# Tuning a minibinder against a bacterial acyl-CoA thioesterase

The surface this binder covers spans a strand and its adjoining loop, a helix near the target's C-terminus, and the tail beyond it. Arginines stand out from it, interspersed with prolines and aliphatic side chains. The target is an acyl-CoA thioesterase from a Chloroflexota bacterium, possibly just one domain of the protein.

Target sequence: MDRQPAPHGGDPAAAPGYQVVRTQVRWGDCDPAGIAFFPRFFEWMDLASHALAREMGITREDVLGPASYGFPANHAQAEFLVPALLDDEIEVRTTIVHIGRTSLRMRHQLVRMSDGVLLARGEAVRVHIQRVPSRAMRPVPLTPAMRRVLSRYVPAEL

The binder is a helical miniprotein of 92 residues.

Starting binder sequence: SEEEEYKKRIEELAKELIQAIIDAIEKALDNGEDAKEAYEKASEEVLDKLSEEDRKEVIKKSRKARVLARGFVDGEEQTKEEWKEIKEVILE

A model of the two together, with the target as the first chain:
């Protein structure tokens, strides 16, 4: 029940050019050997996406209310490099590598905090949509305010 | 100081790159042309004149603008109304 990301603004240092959310591998994430099931990596990446949506001003009311906005993923992939183990503390680092008219592409690095090891990396494409009365999902433009938030996490390059 | 002078020069070069990209996109839109090639050509013309070290720093300093412009020019629908909104964010 306590799988909420750590507050981003807790770090006093200058912004590193990527979004940070933190989580911990819990007993319910693991097989009997104490190794996290690989779908949990996608859940941890999704925590970052929810935090980003909040930063962009997308509220629960925008999603569940009559306006019926959404921010679904239409593509997600991951490479699993090192097993995540029970009690590992993980930092999900997210950069934005493309900001389109209605969509964005993000990259994730999942790092174990105890030793700095890269456990996994992933990529997702999300689309800003509005559900219409016919239940179809219509892509809608990212607003200037959303673009300002996203631009904060564009990588420093190289 | 020498460091302050270098940072100021990089900032000016980054502004030059950003303005060249804006001008190229707007010219392409005025002509009813696809802005992607115009963006790429304008960016290349500015960056190719720079030393490797200056290019790295200019790319870093201009990263937000270039990603925002890239997203626009990669789109199938390149409207002046959308560009105006994106340009406003770039120039902040």
């Amino acid at each position: 029940m306590d799988r909420q990301p750590a507050p981003h603004g807790g770090d006093p240092a200058a912004a590193p050019g990527y979004q940070v959310v933190r989580t911990q591998v819990r007993w319910g994430d693991c097989d009997p050997a104490g190794i996290a099931f690989f779908p949990r990596f996608f859940e941890w990446m999704d925590l970052a996406s929810h935090a980003l949506a909040r930063e962009m001003g997308i509220t629960r009311e925008d999603v569940l209310g009559p306006a019926s906005y959404g921010f679904p993923a239409n593509h997600a992939q991951a490479e699993f490099l090192v097993p995540a183990l029970l009690d590992d503390e993980i930092e999900v680092r997210t950069t934005i590598v493309h900001i389109g008219r209605t969509s964005l592409r993000m990259r994730h690095q999942l790092v174990r905090m105890s030793d700095g090891v890269l456990l996994a990396r992933g990529e997702a494409v999300r689309v800003h949509i509005q559900r219409v009365p016919s239940r179809a999902m219509r892509p809608v433009p990212l607003t200037p305010a959303m673009r300002r938030v996203l631009s904060r996490y564009v990588p420093a390059e190289l | 100081s020498e460091e302050e002078e270098y940072k100021k020069r990089i900032e000016e070069l980054a502004k030059e790159l950003i303005q060249a990209i804006i001008d190229a996109i707007e010219k392409a839109l005025d002509n009813g042309e696809d802005a992607k090639e115009a963006y790429e050509k304008a960016s290349e013309e500015v960056l190719d004149k720079l030393s490797e070290e200056d290019r790295k720093e200019v790319i870093k300093k201009s990263r937000k603008a270039r990603v925002l412009a890239r997203g626009f020019v990669d789109g199938e629908e390149q409207t002046k109304e959308e560009w105006k909104e994106i340009k406003e964010v770039i120039l902040e």

All structures and binding effects described here come from computational models of the complex, not from measurements.

At the start, the binder's third helix lies across target I99, R147, S151 and V154, while its fourth runs beside target P144, R147 and R148. Each variant is made from, and compared with, the working design, meaning the most favorable sequence up to that point.

## K64Y

Replacing K64 with tyrosine, in the binder's third helix, is predicted to be deleterious. The lysine rests against target S151, whereas the tyrosine variant cannot be placed reliably on the target. A rigid ring may fit poorly where a flexible chain can bend aside, but that is an inference. K64 stays.

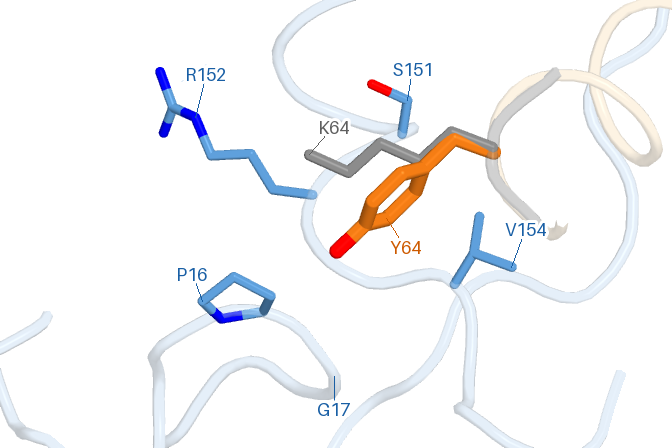
K64Y near target S151, R152 and V154, with the old side chain in gray, the new one in orange and target residues in blue. These views use one predicted model apiece and draw its polar contacts as dashes; some don't hold up in repeat predictions, and the text doesn't count them.

## Q78Y

With Q78Y, in the loop between the binder's third and fourth helices, the modelled interaction gets much stronger. The glutamine has no consistent partner on the target. Tyrosine lies against target R101 and hydrogen-bonds to its backbone, plausibly combining a broad contact surface with a directional anchor.

Other contacts shift too. Binder E82 moves its salt bridge from target R147 to R101, binder R66 gains a hydrogen bond to the backbone of target L158, and binder L68 loses touch with target I99. Q78Y enters the working design.

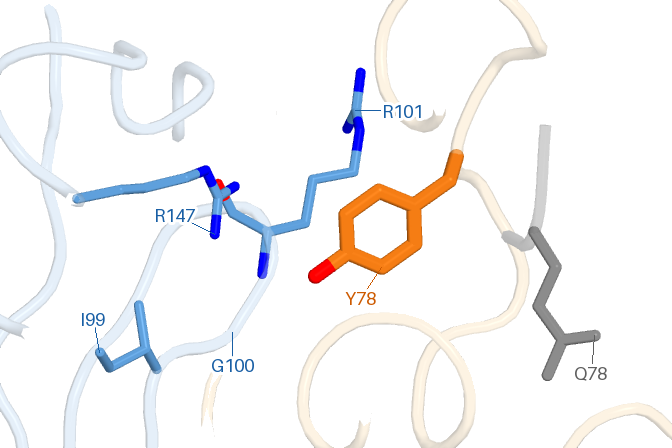
Q78Y with target I99, G100, R101 and R147.

## E82L

E82L, in the binder's fourth helix, is expected to hurt. Both side chains lean on target R101, but only glutamate forms a salt bridge with it. The position appears to need charge pairing as well as surface contact, so E82 is retained.

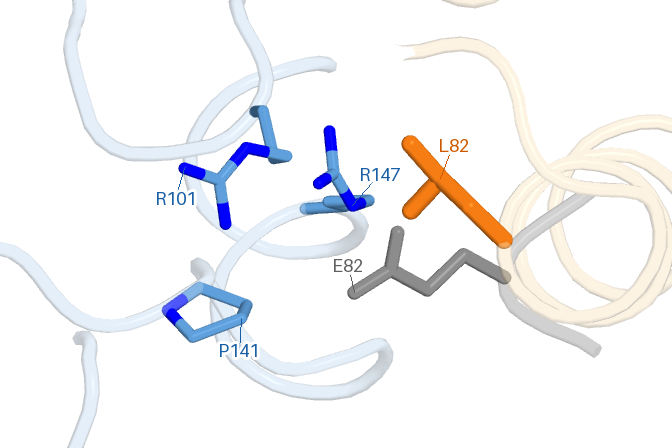
E82L with target R101, P141 and R147.

## R63L

Leucine in place of R63, in the third helix, is predicted to diminish binding sharply. The arginine touches target V154 and A156 and donates a hydrogen bond to the V154 backbone. Leucine extends the contact to target E157 and L158, but its side chain cannot hydrogen-bond, and the bond from binder R66 to the L158 backbone also disappears. Wider contact does not seem to compensate for leaving the tail's backbone without these partners. The mutation is discarded.

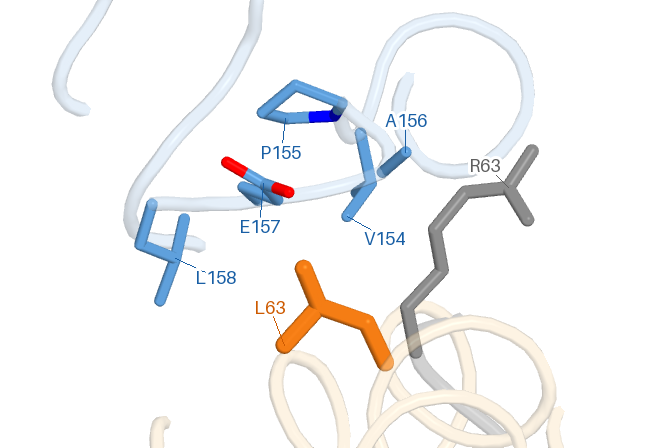
R63L beside the target segment from V154 to L158.

## E92Y

The variant carrying E92Y, at the binder's C-terminus, is expected to be a much weaker binder. Glutamate both contacts target R148 and forms a salt bridge with it; tyrosine keeps only the contact. Farther away, binder R63 and R66 lose their hydrogen bonds to the target's tail and V67 parts from target L158, although R63 now touches L158 and V89 reaches target R147. The salt bridge may help hold the whole binder in register. E92 remains.

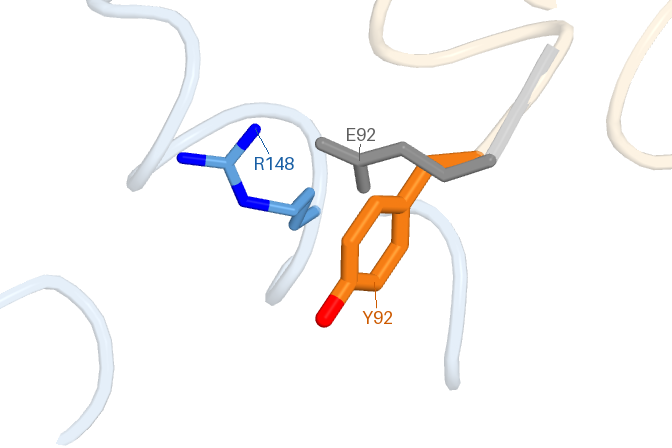
E92Y with target R148.

## L68W

L68W, in the third helix, is predicted to be strongly deleterious. Leucine sits against target R147, and with tryptophan the model finds no dependable binding arrangement. The much larger side chain may crowd the interface, though there are no trustworthy contacts to confirm this. The working design keeps L68.

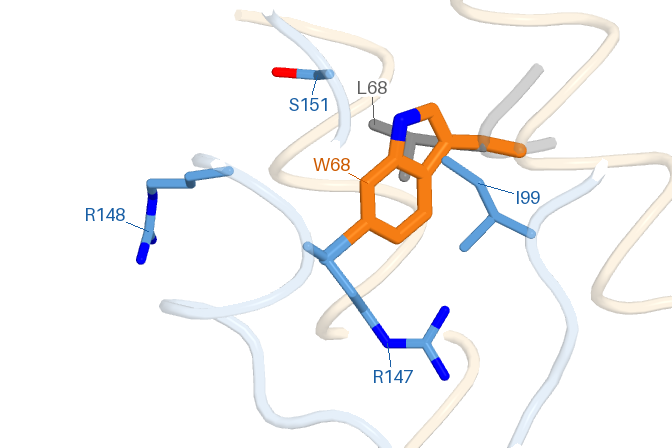
L68W among target I99, R147, R148 and S151.

## E77D/E92L

When binder loop residue E77 is shortened to aspartate and E92 becomes leucine, the modelled interaction gets far weaker. Position 77 only grazes target R101 with either side chain. L92 still touches target R148 but gives up the salt bridge. Binder R66 and V67 lose their contacts with target L158, while V89 gains one with R147.

The resemblance to E92Y makes the lost charge a reasonable suspect, but the paired mutations cannot be judged separately. Neither is kept.

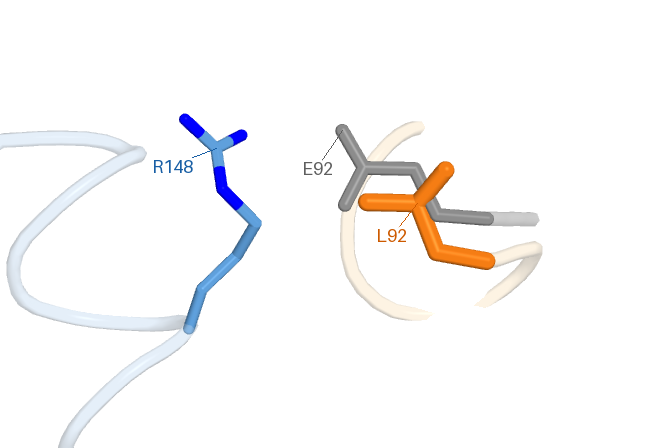
E92L, from the E77D/E92L variant, with target R148.

## L68K

Lysine at binder position 68 is expected to hurt considerably. In place of leucine's contact with target R147, the model gives no credible placement of the binder. A positive charge beside an arginine is a plausible liability. Together with L68W, this suggests that the site accommodates a medium-sized, uncharged side chain more readily than added bulk or positive charge. L68 stays.

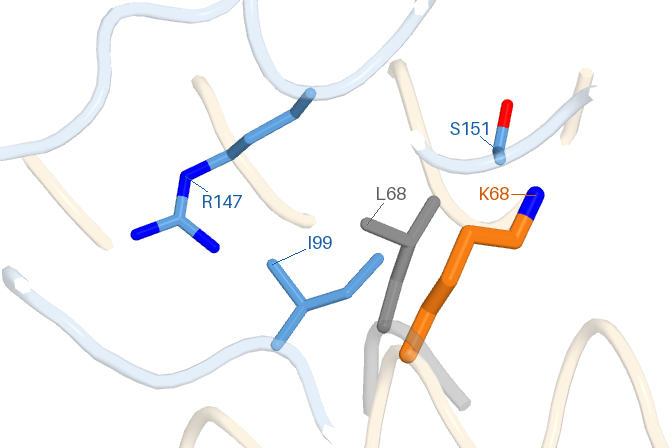
L68K with target I99, R147 and S151.

## Y78E

Y78E, in the binder's loop, is predicted to diminish binding greatly. Tyrosine supplies both a surface against target R101 and a hydrogen bond to its backbone, whereas the glutamate variant has no well-defined position on the target. An acid might seem a natural partner for arginine, but binder E77 and E82 are already nearby, and more negative charge may be a poor substitute for the ring. Y78 is retained.

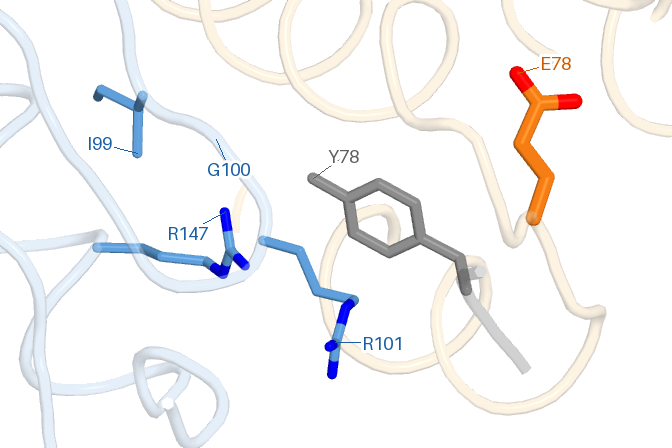
Y78E with target I99, G100, R101 and R147.

## R63K

Exchanging binder R63 for lysine is predicted to be neutral. Lysine preserves the contact with target V154 and the hydrogen bond to its backbone. It no longer touches A156, while binder L68 regains target I99. Set beside R63L, this suggests that donating a hydrogen bond matters more than having arginine specifically. With no clear gain, the working design is unchanged.

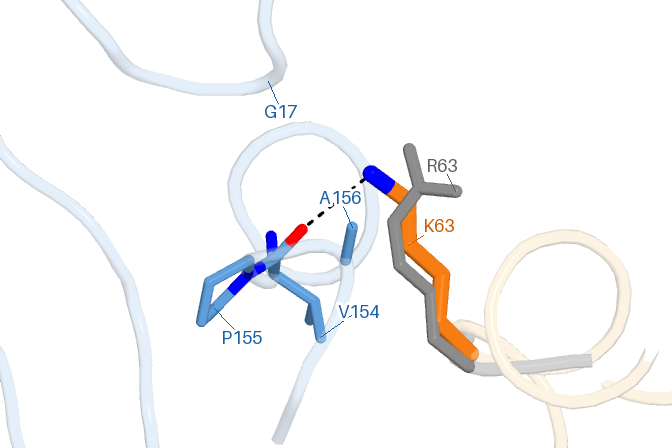
R63K with target V154, P155 and A156.

## D74Y

D74Y, toward the end of the third helix, leaves predicted binding essentially unchanged. Aspartate hydrogen-bonds to target H98, while tyrosine finds no lasting partner. Elsewhere, binder L68 picks up target I99 and V89 picks up R147. Either the H98 bond contributes little or these contacts offset its loss. The mutation is not adopted.

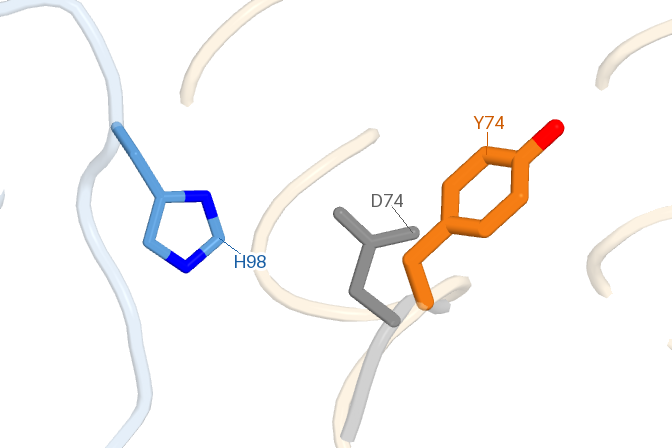
D74Y with target H98.

## K60M/D74E

Combining K60M and D74E, both in the third helix, is predicted to boost binding. Methionine lies against target A156, as the lysine did. E74 merely brushes target H98, where aspartate made a hydrogen bond, and binder L68 regains contact with target I99.

An uncharged side chain may suit the small, nonpolar A156, and glutamate generally favors helices more than aspartate does. The contacts offer no clear explanation, however, and neither mutation can be credited alone. Both join the working design.

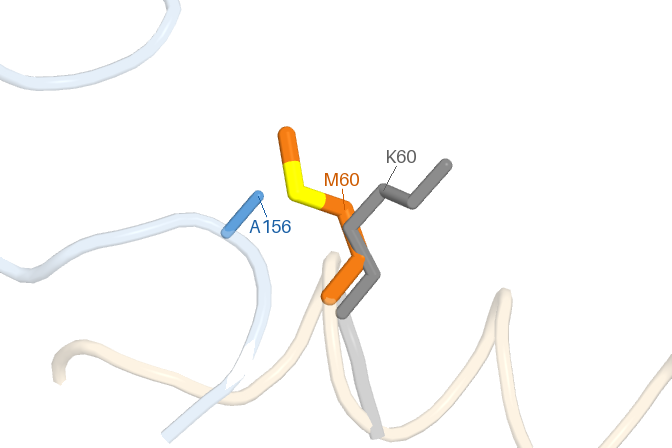
K60M, from the K60M/D74E variant, with target A156.

## R63Q

Glutamine at binder position 63 is expected to help. In the working design, arginine touches target V154 and bonds to its backbone. Glutamine hydrogen-bonds to the backbone of A156 instead, and nestles against V154, A156 and L158. Binder M60 gains target E157 and V89 gains R147, although L68 loses both I99 and R147.

Glutamine seems to combine broad coverage of the tail, as seen with leucine, with the backbone bonding offered by arginine and lysine. A positive charge appears unnecessary. R63Q is carried forward.

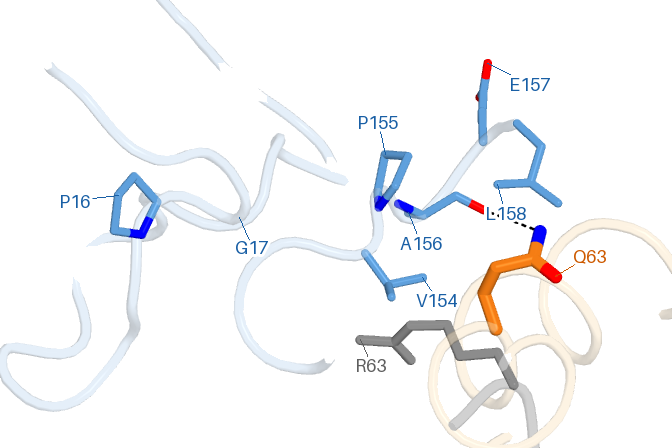
R63Q beside the target segment from V154 to L158.

## K7Y/E74R

The K7Y/E74R variant, altered in the first and third helices, is expected to be a far weaker binder. Beforehand, K7 has no persistent target contact and E74 only skims target H98; afterward, the binder's placement is too uncertain to interpret. Reversing the charge at 74 could be unfavorable on this arginine-rich surface, or Y7 could disturb the binder itself. The variant cannot distinguish these possibilities, and both mutations are dropped.

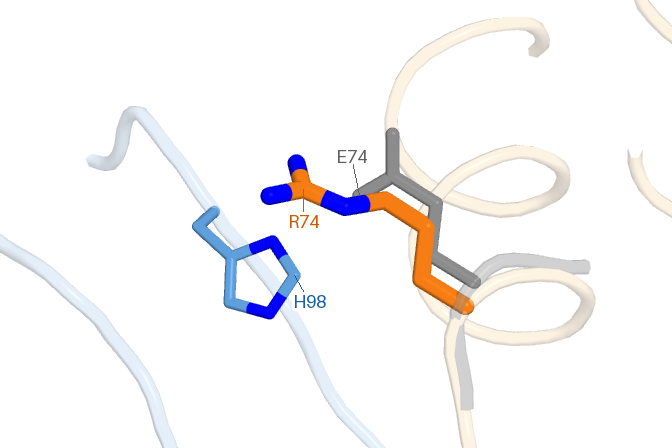
E74R, from the K7Y/E74R variant, with target H98.

## K7N

K7N, in the binder's first helix, is predicted to make little difference. Neither lysine nor asparagine engages the target consistently, as fits a position outside the interface. Tolerance of asparagine does not establish tolerance of tyrosine, so the preceding result remains unresolved. K7 stays.

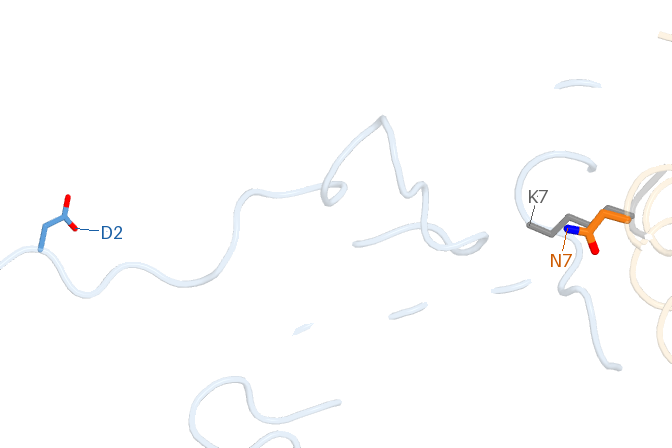
K7N with target D2.

## E77Q/I86A

Pairing E77Q in the binder's loop with I86A in its fourth helix is predicted to be highly deleterious. E77 makes a backbone hydrogen bond with target R101 in the working design, but Q77 has only a glancing contact. Isoleucine rests on target R147, which the short alanine no longer reaches. Binder Q63 also loses target V154, while K64 gains V154 and L68 gains I99.

Contact is reduced at both R101 and R147, and either loss could be responsible. E77 and I86 are retained.

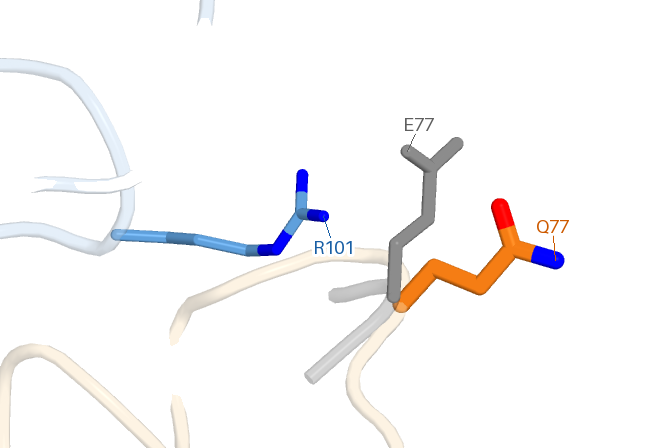
E77Q, from the E77Q/I86A variant, with target R101.

## E88I

With E88I, in the fourth helix, the modelled interaction stays about the same. Both side chains sit at the fringe of target R148. Unlike binder E92, E88 forms no salt bridge with this arginine, which may explain why its charge is dispensable. The working design is left as it is.

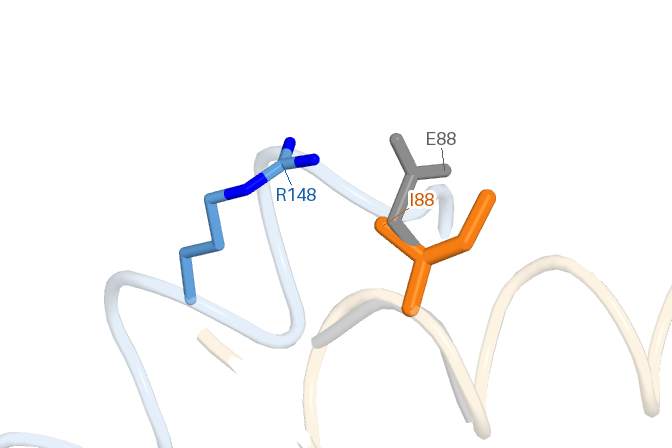
E88I with target R148.

## The resulting design

The best design overall carries K60M, R63Q, D74E and Q78Y. It is predicted to bind much more strongly than the starting sequence, and its interface is modelled with confidence.

Final binder sequence: SEEEEYKKRIEELAKELIQAIIDAIEKALDNGEDAKEAYEKASEEVLDKLSEEDRKEVIMKSQKARVLARGFVEGEEYTKEEWKEIKEVILE

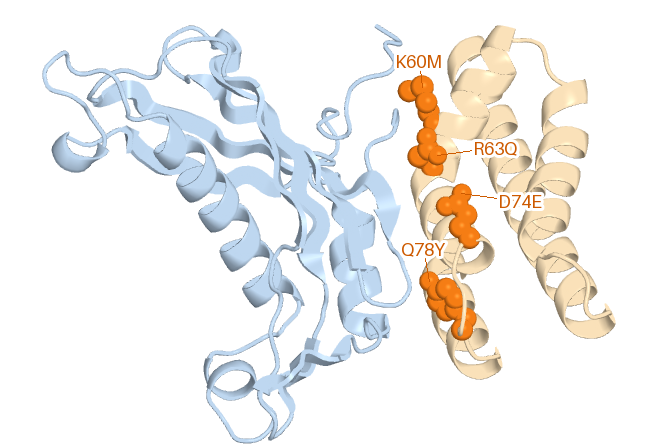
The final complex, with the target in pale blue, the binder in pale orange and side chains that differ from the start as orange spheres.

## What this target wants

Around target R101, the predictions favor tyrosine at binder position 78, covering the arginine and bonding to its backbone, with E82 providing a salt bridge and E77 a backbone hydrogen bond. Along the target's helix, they favor an acid at 92 to pair with R148. Binder I86 and V89 supply nonpolar contact with R147, and E85 and V89 meet P144, although these positions were not varied alone.

At the target's tail, the models prefer a hydrogen-bond donor at binder position 63, with glutamine faring best. Binder M60 lies against A156 and E157, K56 pairs with E157, K64 meets S151, and V67 joins I99, V154 and L158. The support for M60 applies only in combination with E74.

The predictions argue against nonpolar or aromatic replacements for the acids that pair with arginines, leucine at 63, glutamate at 78 and tyrosine at 64. They also disfavor tryptophan or lysine at 68, even though L68 makes no steady target contact in the final model. Positions 7, 74 and 88 each tolerate a substitution with little predicted effect, though the poor result for K7Y/E74R cautions against assuming that they accept anything.